# A nanobody against a helical patch of a Polyangium STAS/SEC14 protein

A methionine lay at the centre of the site on this STAS/SEC14 domain-containing protein from Polyangium, its flexible, greasy side chain offered from a helix. Other hydrophobic residues surrounded it, with arginines and a glutamate along the border. The binder was a 113-residue nanobody, numbered here sequentially along its chain. All structures and binding effects described are computed estimates that only experiments could confirm.

Target sequence: MAGPTPGQRRQFGEQVAWTEAPNLFGMRLSGKVDGPSLGELVAYQVSFSAGKDHIFVLCDLSAVTGATIEARRVLQETRHTTAITHVCFGAKFTTRIFAEMVVRAARILGSSQPDMQILFFSTEAEARAYIAHARPPRRARRP

Starting nanobody: QVQLQESGGGLVQPGGSLRLSCAASGTIASIEAVGWYRQAPGKERELVASIFSDGVTRYAESVEGRFTISRDNVKNTLYLQMNSLKPEDTAMYYCRDVWSESWGQGTQVTVSS

Computed backbone of the complex, before any changes:
């Protein structure tokens, strides 16, 4: 299933992000993800999420080979005001463990933060199918 | 910073078993994710098993069902039980905090007929 036409696409080094209204933030991470590029991407994500109860983050991890220490810290230290479901695809085992660890650490440290979830699929089509049929968390309002 | 030291490697025949140990200098239970990696000659290191601070375990497809990672918080030690060993499991094995930048000396596992 093809998603909506992306609203706004931005590039931060080799990392690409875009939005799909109303509540999907897309990203494709590539290579060894660095702190500055990821920091700018995450700031864009935080801006998109402002004022919303929940978003999906569609994560293409198929080209990730690693991350710098500073990139890891960006993910750990980011504070969110919005519940997020990360819907990831294409991750190699090491990349999946890394991503899962970040979300698990955020849950433990962020008792005052909105809910965060992470799911892993083999393909973009499977990830998008999940998003198309998923219910938002209870705090979300239906249009 | 918790220091981790590998031991327990050796030579085994295919189908054999081996238990690796990883002793920690600090509190291992406080580490968000700890894992076992391996590196065969001429290949990159790969993560084969991990355990998260909440006790959840994950395994690479190549070892799932044969390897078991566990943690003993009283002894402050991480283990890797390796069963049904194959020649392709031959590698230097390392335990590491997933966030760490450094590697220990490792422990050699050789599976040879």
């Amino acid at each position: 299933m093809a998603g909506p036409t992306p609203g706004q696409r931005r590039q931060f080094g080799e990392q690409v992000a875009w939005t799909e209204a109303p509540n999907l933030f897309g990203m494709r991470l590539s290579g060894k993800v660095d702190g500055p590029s990821l920091g700018e991407l995450v700031a864009y994500q935080v801006s998109f999420s402002a004022g919303k109860d929940h978003i999906f983050v569609l994560c293409d991890l198929s080209a990730v080979t690693g991350a710098t220490i500073e990139a890891r810290r960006v993910l750990q230290e980011t504070r969110h005001t919005t519940a997020i479901t990360h819907v990831c695809f294409g991750a190699k085992f090491t990349t999946r463990i890394f991503a899962e660890m970040v979300v698990r650490a955020a849950r433990i440290l962020g008792s005052s933060q909105p809910d965060m979830q992470i799911l892993f699929f083999s393909t973009e089509a499977e990830a998008r199918a999940y998003i198309a049929h998923a219910r938002p968390p209870r705090r979300a309002r239906r249009p | 910073q918790v220091q981790l030291q590998e031991s327990g490697g050796g030579l085994v025949q295919p189908g054999g078993s081996l238990r690796l140990s990883c002793a920690a200098s600090g509190t291992i239970a406080s580490i968000e994710a700890v894992g076992w990696y391996r590196q065969a000659p001429g290949k990159e290191r790969e993560l084969v098993a991990s355990i998260f601070s909440d006790g959840v375990t994950r395994y690479a497809e190549s070892v799932e069902g044969r390897f078991t990672i566990s943690r003993d918080n009283v002894k402050n030690t991480l283990y890797l039980q390796m069963n049904s060993l194959k020649p392709e499991d031959t590698a230097m094995y390392y335990c590491r905090d997933v966030w760490s930048e450094s590697w220990g000396q490792g422990t050699q596992v050789t599976v040879s007929s």

At the start, all three binder CDRs reached that methionine, the target's Met101, while framework residues Leu47 and Ala60 lay against the target's Phe93. Each mutant was made from the running best and compared with it. Replacements always refer to the binder.

## Trp99Tyr

Trp99 in CDR3 rested against the target's Arg72, Phe98 and Met101. With tyrosine there, predicted affinity was about the same. The smaller ring touched the same residues, apparently an adequate substitute in this setting, and the starting design remained the running best.

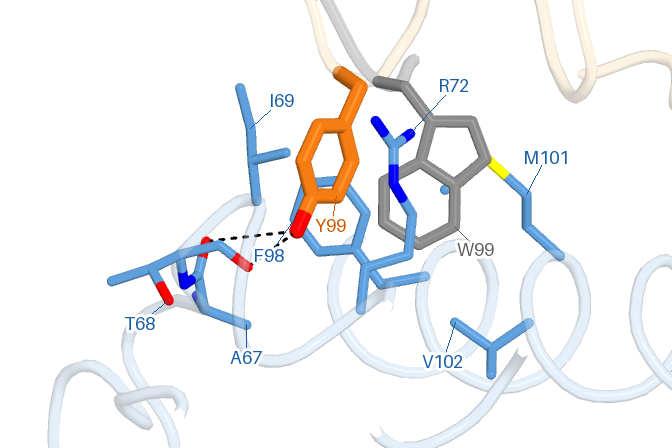
Trp99Tyr beside target Arg72, Phe98 and Met101, with the old side chain gray, the new one orange and target residues blue. Throughout, dashed lines are the polar contacts of just the one model drawn; the description keeps to bonds found in a majority of the models.

## Phe52Leu, Asp54Glu and Glu101Lys

In CDR2, Phe52 lay across the target's Ile97, Glu100, Met101 and Arg104, and Asp54 formed a salt bridge with Arg104. The binder's Glu101, in CDR3, had no stable partner on the target. Together, these replacements came out far behind in the prediction. The mutant could not be placed reliably. Losing the central ring was a plausible cause, though the longer acid and the charge reversal may have contributed.

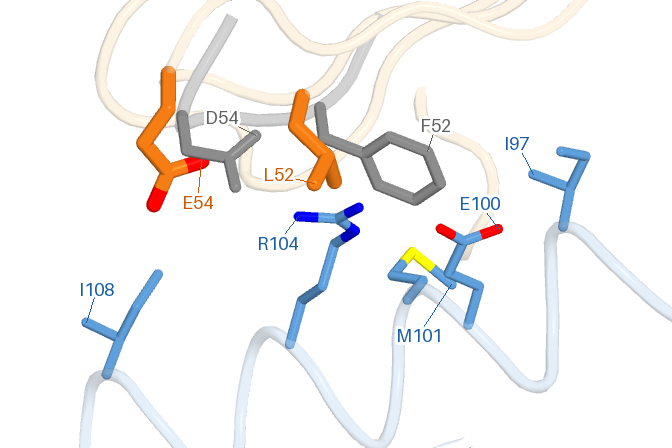
Phe52Leu and Asp54Glu laid onto the earlier pose, near target Ile97, Glu100, Met101 and Arg104.

## Phe52Arg, Tyr59Lys and Trp99Tyr

This mutant changed the same central phenylalanine, the CDR3 tryptophan beside target Arg72, and Tyr59 in CDR2, which only grazed target Phe93. Computed binding fell steeply, and no dependable binding mode emerged. Since Trp99Tyr alone had been neutral, suspicion fell on the other two, particularly an arginine brought up against hydrophobic residues and the target's positive Arg104.

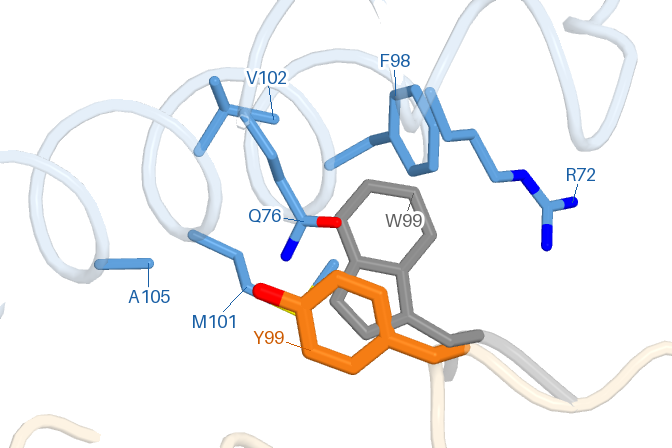
Trp99Tyr laid onto the earlier pose, near target Arg72, Gln76, Phe98 and Met101.

## Ser53Gly, Arg58Lys and Val98Thr

Ser53 in CDR2 brushed the target's Ile108, and Val98 in CDR3 touched its Phe98. Arg58, also in CDR2, lay along target Phe93 and Ile97 and paired with Glu100, despite the like charges of Arg96 and Arg104 nearby. The predicted effect was negative.

Lys58 kept the packing and the salt bridge, Thr98 touched Phe98 and Met101, and Gly53 made no lasting contact. With so much preserved, the contacts did not explain the loss or single out a replacement.

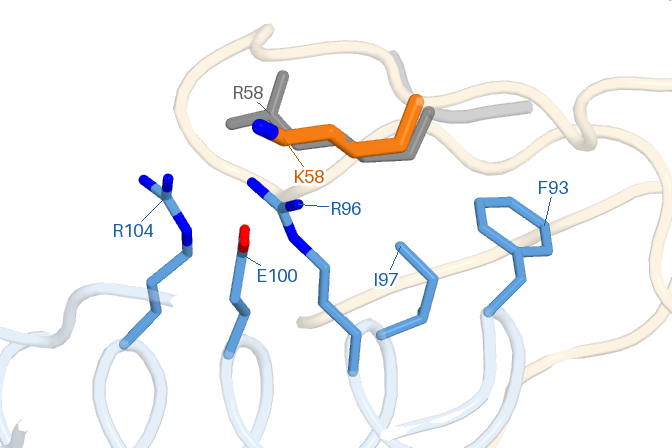
Arg58Lys among target Phe93, Arg96, Ile97, Glu100 and Arg104.

## Thr57Ile

Thr57 in CDR2 had no persistent contact with the target. Isoleucine left computed binding essentially unchanged and was not kept. It found no partner either, so the added hydrophobic surface presumably had nothing to cover.

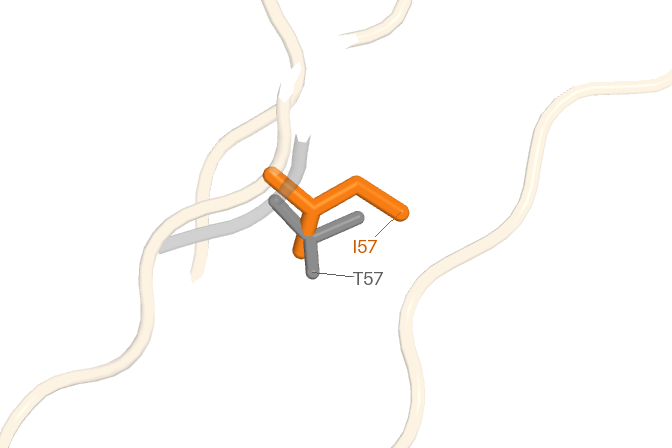
Thr57Ile, with no target residue close enough to be drawn.

## Ser53Asn

Ser53, at the fringe of the interface by target Ile108, was now changed alone. The mutant came out level in the prediction. Asparagine made no regular contact, suggesting that the serine's light touch mattered little, and the starting design stayed in place.

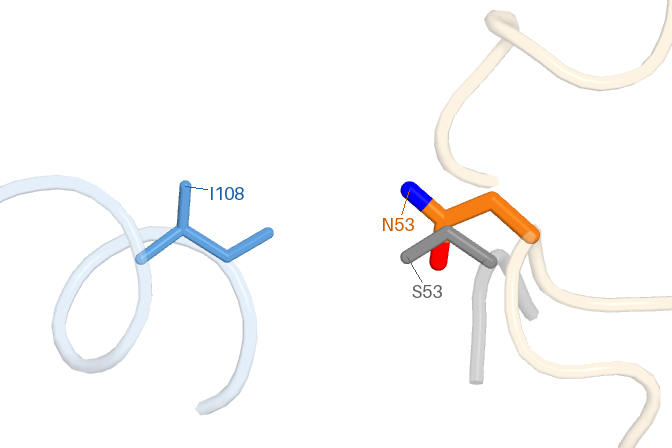
Ser53Asn near target Ile108.

## Glu32Phe

Glu32 in CDR1 hydrogen-bonded to the target's Gln76 and leaned on Met101. With phenylalanine, predicted affinity was higher, and this mutant became the running best. The hydrogen bond was gone, but the ring covered Met101 and extended to Ala105 and Leu109. That nonpolar stretch probably suited a hydrophobic side chain better than a carboxylate, which is costly to strip of water.

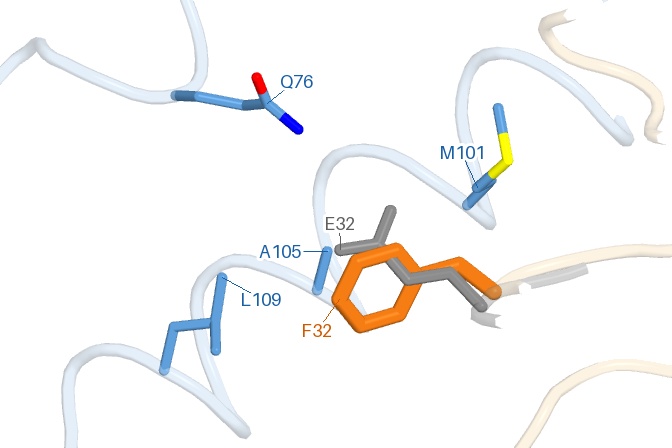
Glu32Phe with target Gln76, Met101, Ala105 and Leu109.

## Trp99Tyr in the Phe32 background

In the new running best, Trp99 touched the target's Val102 as well as Arg72, Phe98 and Met101. This time tyrosine sent computed binding down, and it was discarded.

Tyr99 lay against Arg72 and Gln76, with a backbone hydrogen bond to the former and another hydrogen bond to the latter. It left Phe98, Met101 and Val102, however, and binder Val98 lost its contact with target Ile97. The polar gains apparently did not repay the lost packing. A replacement's predicted effect could thus depend on the rest of the binder.

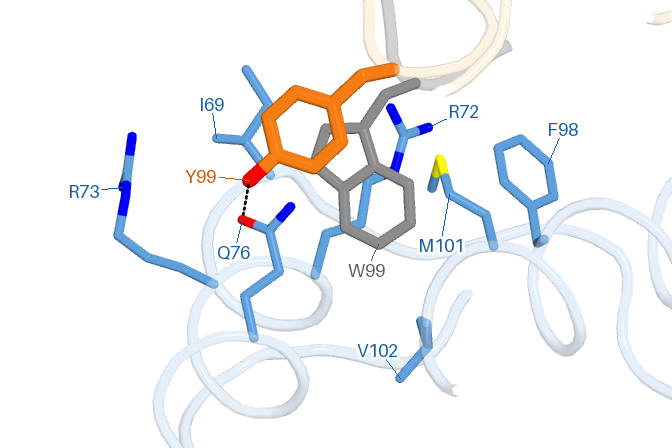
Trp99Tyr with target Arg72, Gln76, Phe98, Met101 and Val102.

## Trp99Glu

The same tryptophan, spanning target Arg72 and the adjoining hydrophobic residues, was next replaced by an acid. The predicted effect was positive, and Glu99 joined Phe32 in the running best.

Like the tyrosine just before it, glutamate made a backbone hydrogen bond to Arg72 and a hydrogen bond to Gln76, while binder Val98 again let go of Ile97. Those hydrogen bonds alone therefore could not account for the gain. Glutamate differed in staying on Met101 and in bringing a negative charge near Arg72, which together seemed the likelier explanation.

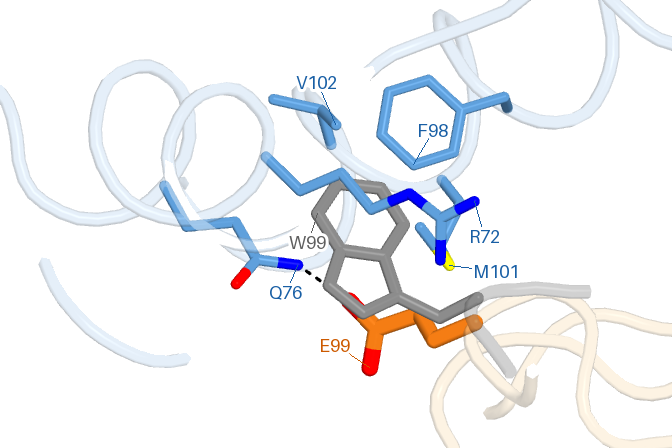
Trp99Glu with target Arg72, Gln76, Phe98, Met101 and Val102.

## Val98Met

The binder's Val98 now sat against the target's Phe98 and Met101. Methionine lowered predicted affinity, so valine stayed. The longer side chain touched Ile97 instead, and binder Ser50 lost its own contact with that residue. A compact side chain seemed to fit here without disturbing its neighbours.

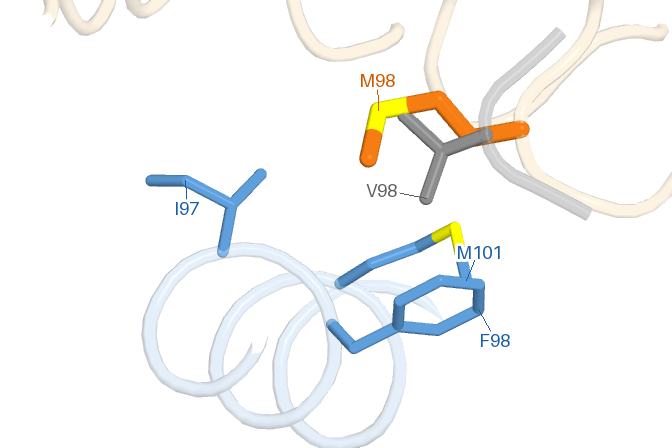
Val98Met with target Ile97, Phe98 and Met101.

## Ala33Val, Ser50Phe and Asp54Gln

Two small residues lay close against the helix, Ala33 of CDR1 on target Met101 and Ser50 of CDR2 on Ile97, while Asp54 paired with Arg104. Replacing all three had a strongly negative predicted effect. The complex could not be modelled with confidence. Crowding at the small positions and removal of the acid's charge were both reasonable explanations, but could not be separated.

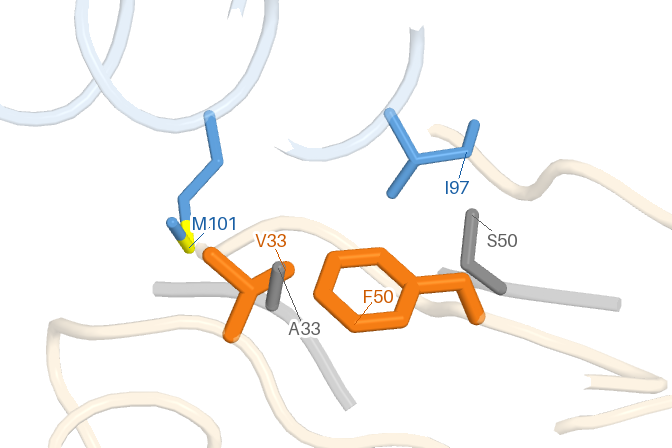
Ser50Phe and Ala33Val beside target Ile97 and Met101.

## Phe32Ile, Ser53Asn and Tyr59Glu

Phe32 at this stage covered the target's Met101, Ala105, Ile108 and Leu109, whereas Ser53 and Tyr59 merely skimmed Ile108 and Phe93, respectively. This mutant came out ahead in the prediction, and all three replacements were carried forward.

Ile32 kept Met101, Ala105 and Ile108, exchanging Leu109 for Arg104. Asn53 lightly touched Arg104 and Ile108, and Glu59 remained marginal to Phe93. Elsewhere, binder Val56 left Arg104 and binder Val98 left target Phe98. Isoleucine may have fitted the helix better, or the new acid may have complemented a site rich in arginine. Neither was tested alone, and Ser53Asn had been neutral in an earlier background, so the credit belonged to the combination.

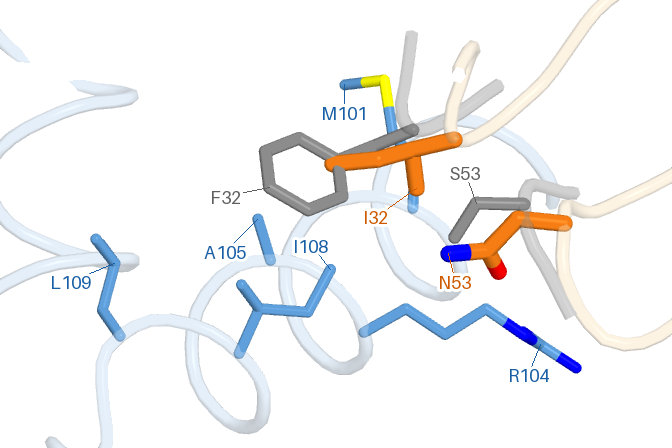
Phe32Ile and Ser53Asn with target Met101, Arg104, Ala105, Ile108 and Leu109.

## Phe52Asn

Phe52, still spanning target Ile97, Glu100, Met101 and Arg104, was changed by itself. Predicted affinity was far lower, and the binder no longer had a well-defined position. A small amide presumably could not replace the broad ring over this surface. Here the loss could be assigned to position 52 alone.

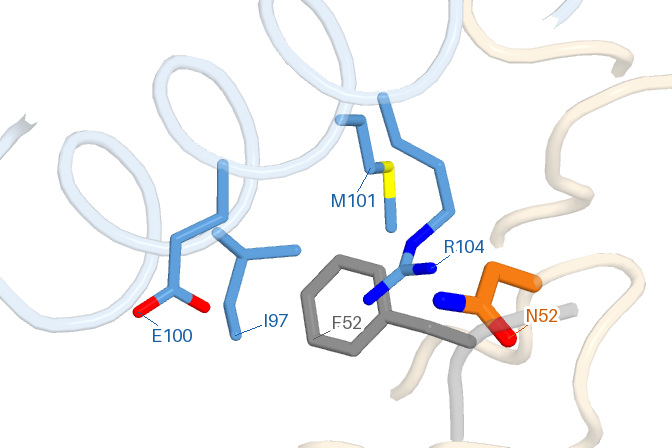
Phe52Asn with target Ile97, Glu100, Met101 and Arg104.

## Asp54Trp

Asp54 both leaned on the target's Arg104 and formed a salt bridge with it. Computed binding dropped sharply with tryptophan. The indole still touched Arg104, but the charge pair was gone. Binder Phe52 also lost Arg104, and Ile32 lost both Arg104 and Ala105. The aspartate may have held the arginine where its neighbours could pack against it, or the bulky ring may have pushed them apart.

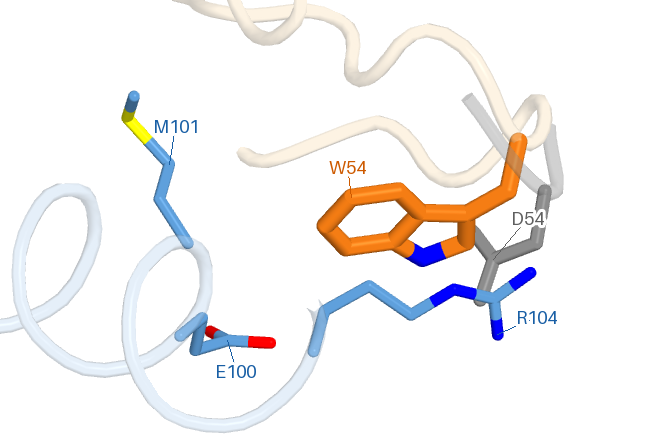
Asp54Trp with target Glu100, Met101 and Arg104.

## Arg58Ser

Arg58 still stretched over target Phe93 and Ile97 and paired with Glu100. Serine came out behind in the prediction and was not adopted. It retained only Phe93, although binder Val98 regained target Phe98. The long chain and salt bridge were apparently worth more than any relief from repulsion by Arg96 and Arg104.

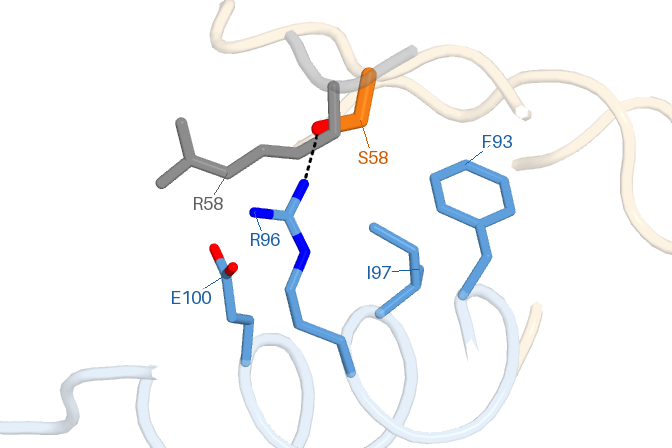
Arg58Ser with target Phe93, Arg96, Ile97 and Glu100.

## Ala33Met, Phe52Val and Asp54Phe

These replacements involved the alanine on target Met101, the ring across the helix and the aspartate paired with Arg104. The predicted effect was heavily negative, with no trustworthy placement of the binder. That agreed with the single replacements at positions 52 and 54, and left the contribution of Ala33Met unknown.

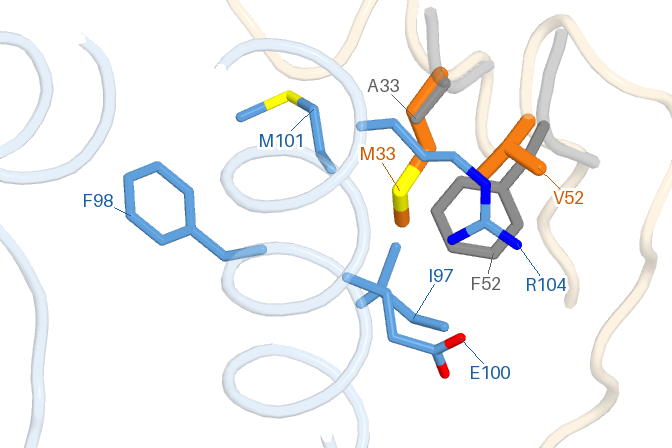
Phe52Val and Ala33Met laid onto the earlier pose, near target Ile97, Glu100, Met101 and Arg104.

## The resulting design

The best design overall carried Glu32Ile, Ser53Asn, Tyr59Glu and Trp99Glu. Its predicted affinity was far higher than the starting nanobody's, and its interface was modelled with confidence. In that model, Glu99 touched target Met101 and formed a salt bridge with Arg72.

Final nanobody: QVQLQESGGGLVQPGGSLRLSCAASGTIASIIAVGWYRQAPGKERELVASIFNDGVTREAESVEGRFTISRDNVKNTLYLQMNSLKPEDTAMYYCRDVESESWGQGTQVTVSS

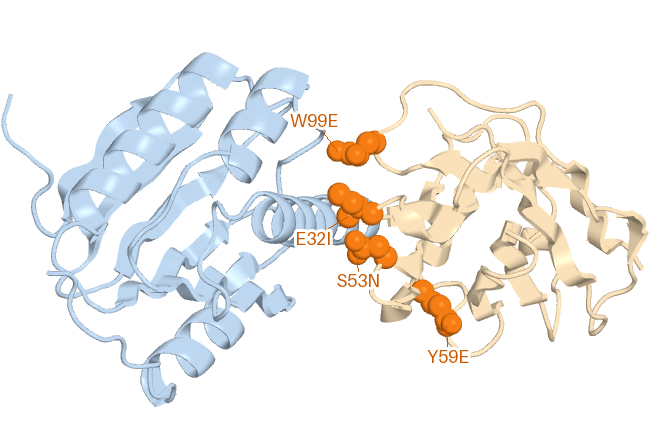
The whole final complex, with the target pale blue, the binder pale orange and side chains that differ from the start as orange spheres.

## What this target wants from a binder

The predictions favored hydrophobic cover along the target helix from Phe93 to Ile108, with complementary charges around it. Phe52 belonged at the centre, over Ile97 and Met101, with a hydrophobic residue at binder position 32 reaching Ala105 and Ile108, and a compact valine at binder position 98. At the border, they favored Asp54 against target Arg104, Arg58 against Glu100 and Glu99 against Arg72. Framework Leu47 and Ala60 covered Phe93 but were never varied.

The predictions argued against removing the ring at binder position 52, trading the acid at 54 for bulk, truncating 58 or lengthening 98. Enlarging Ala33 or Ser50 looked risky, though that was tried only in combinations. Single replacements at the peripheral positions 53 and 57 made little predicted difference.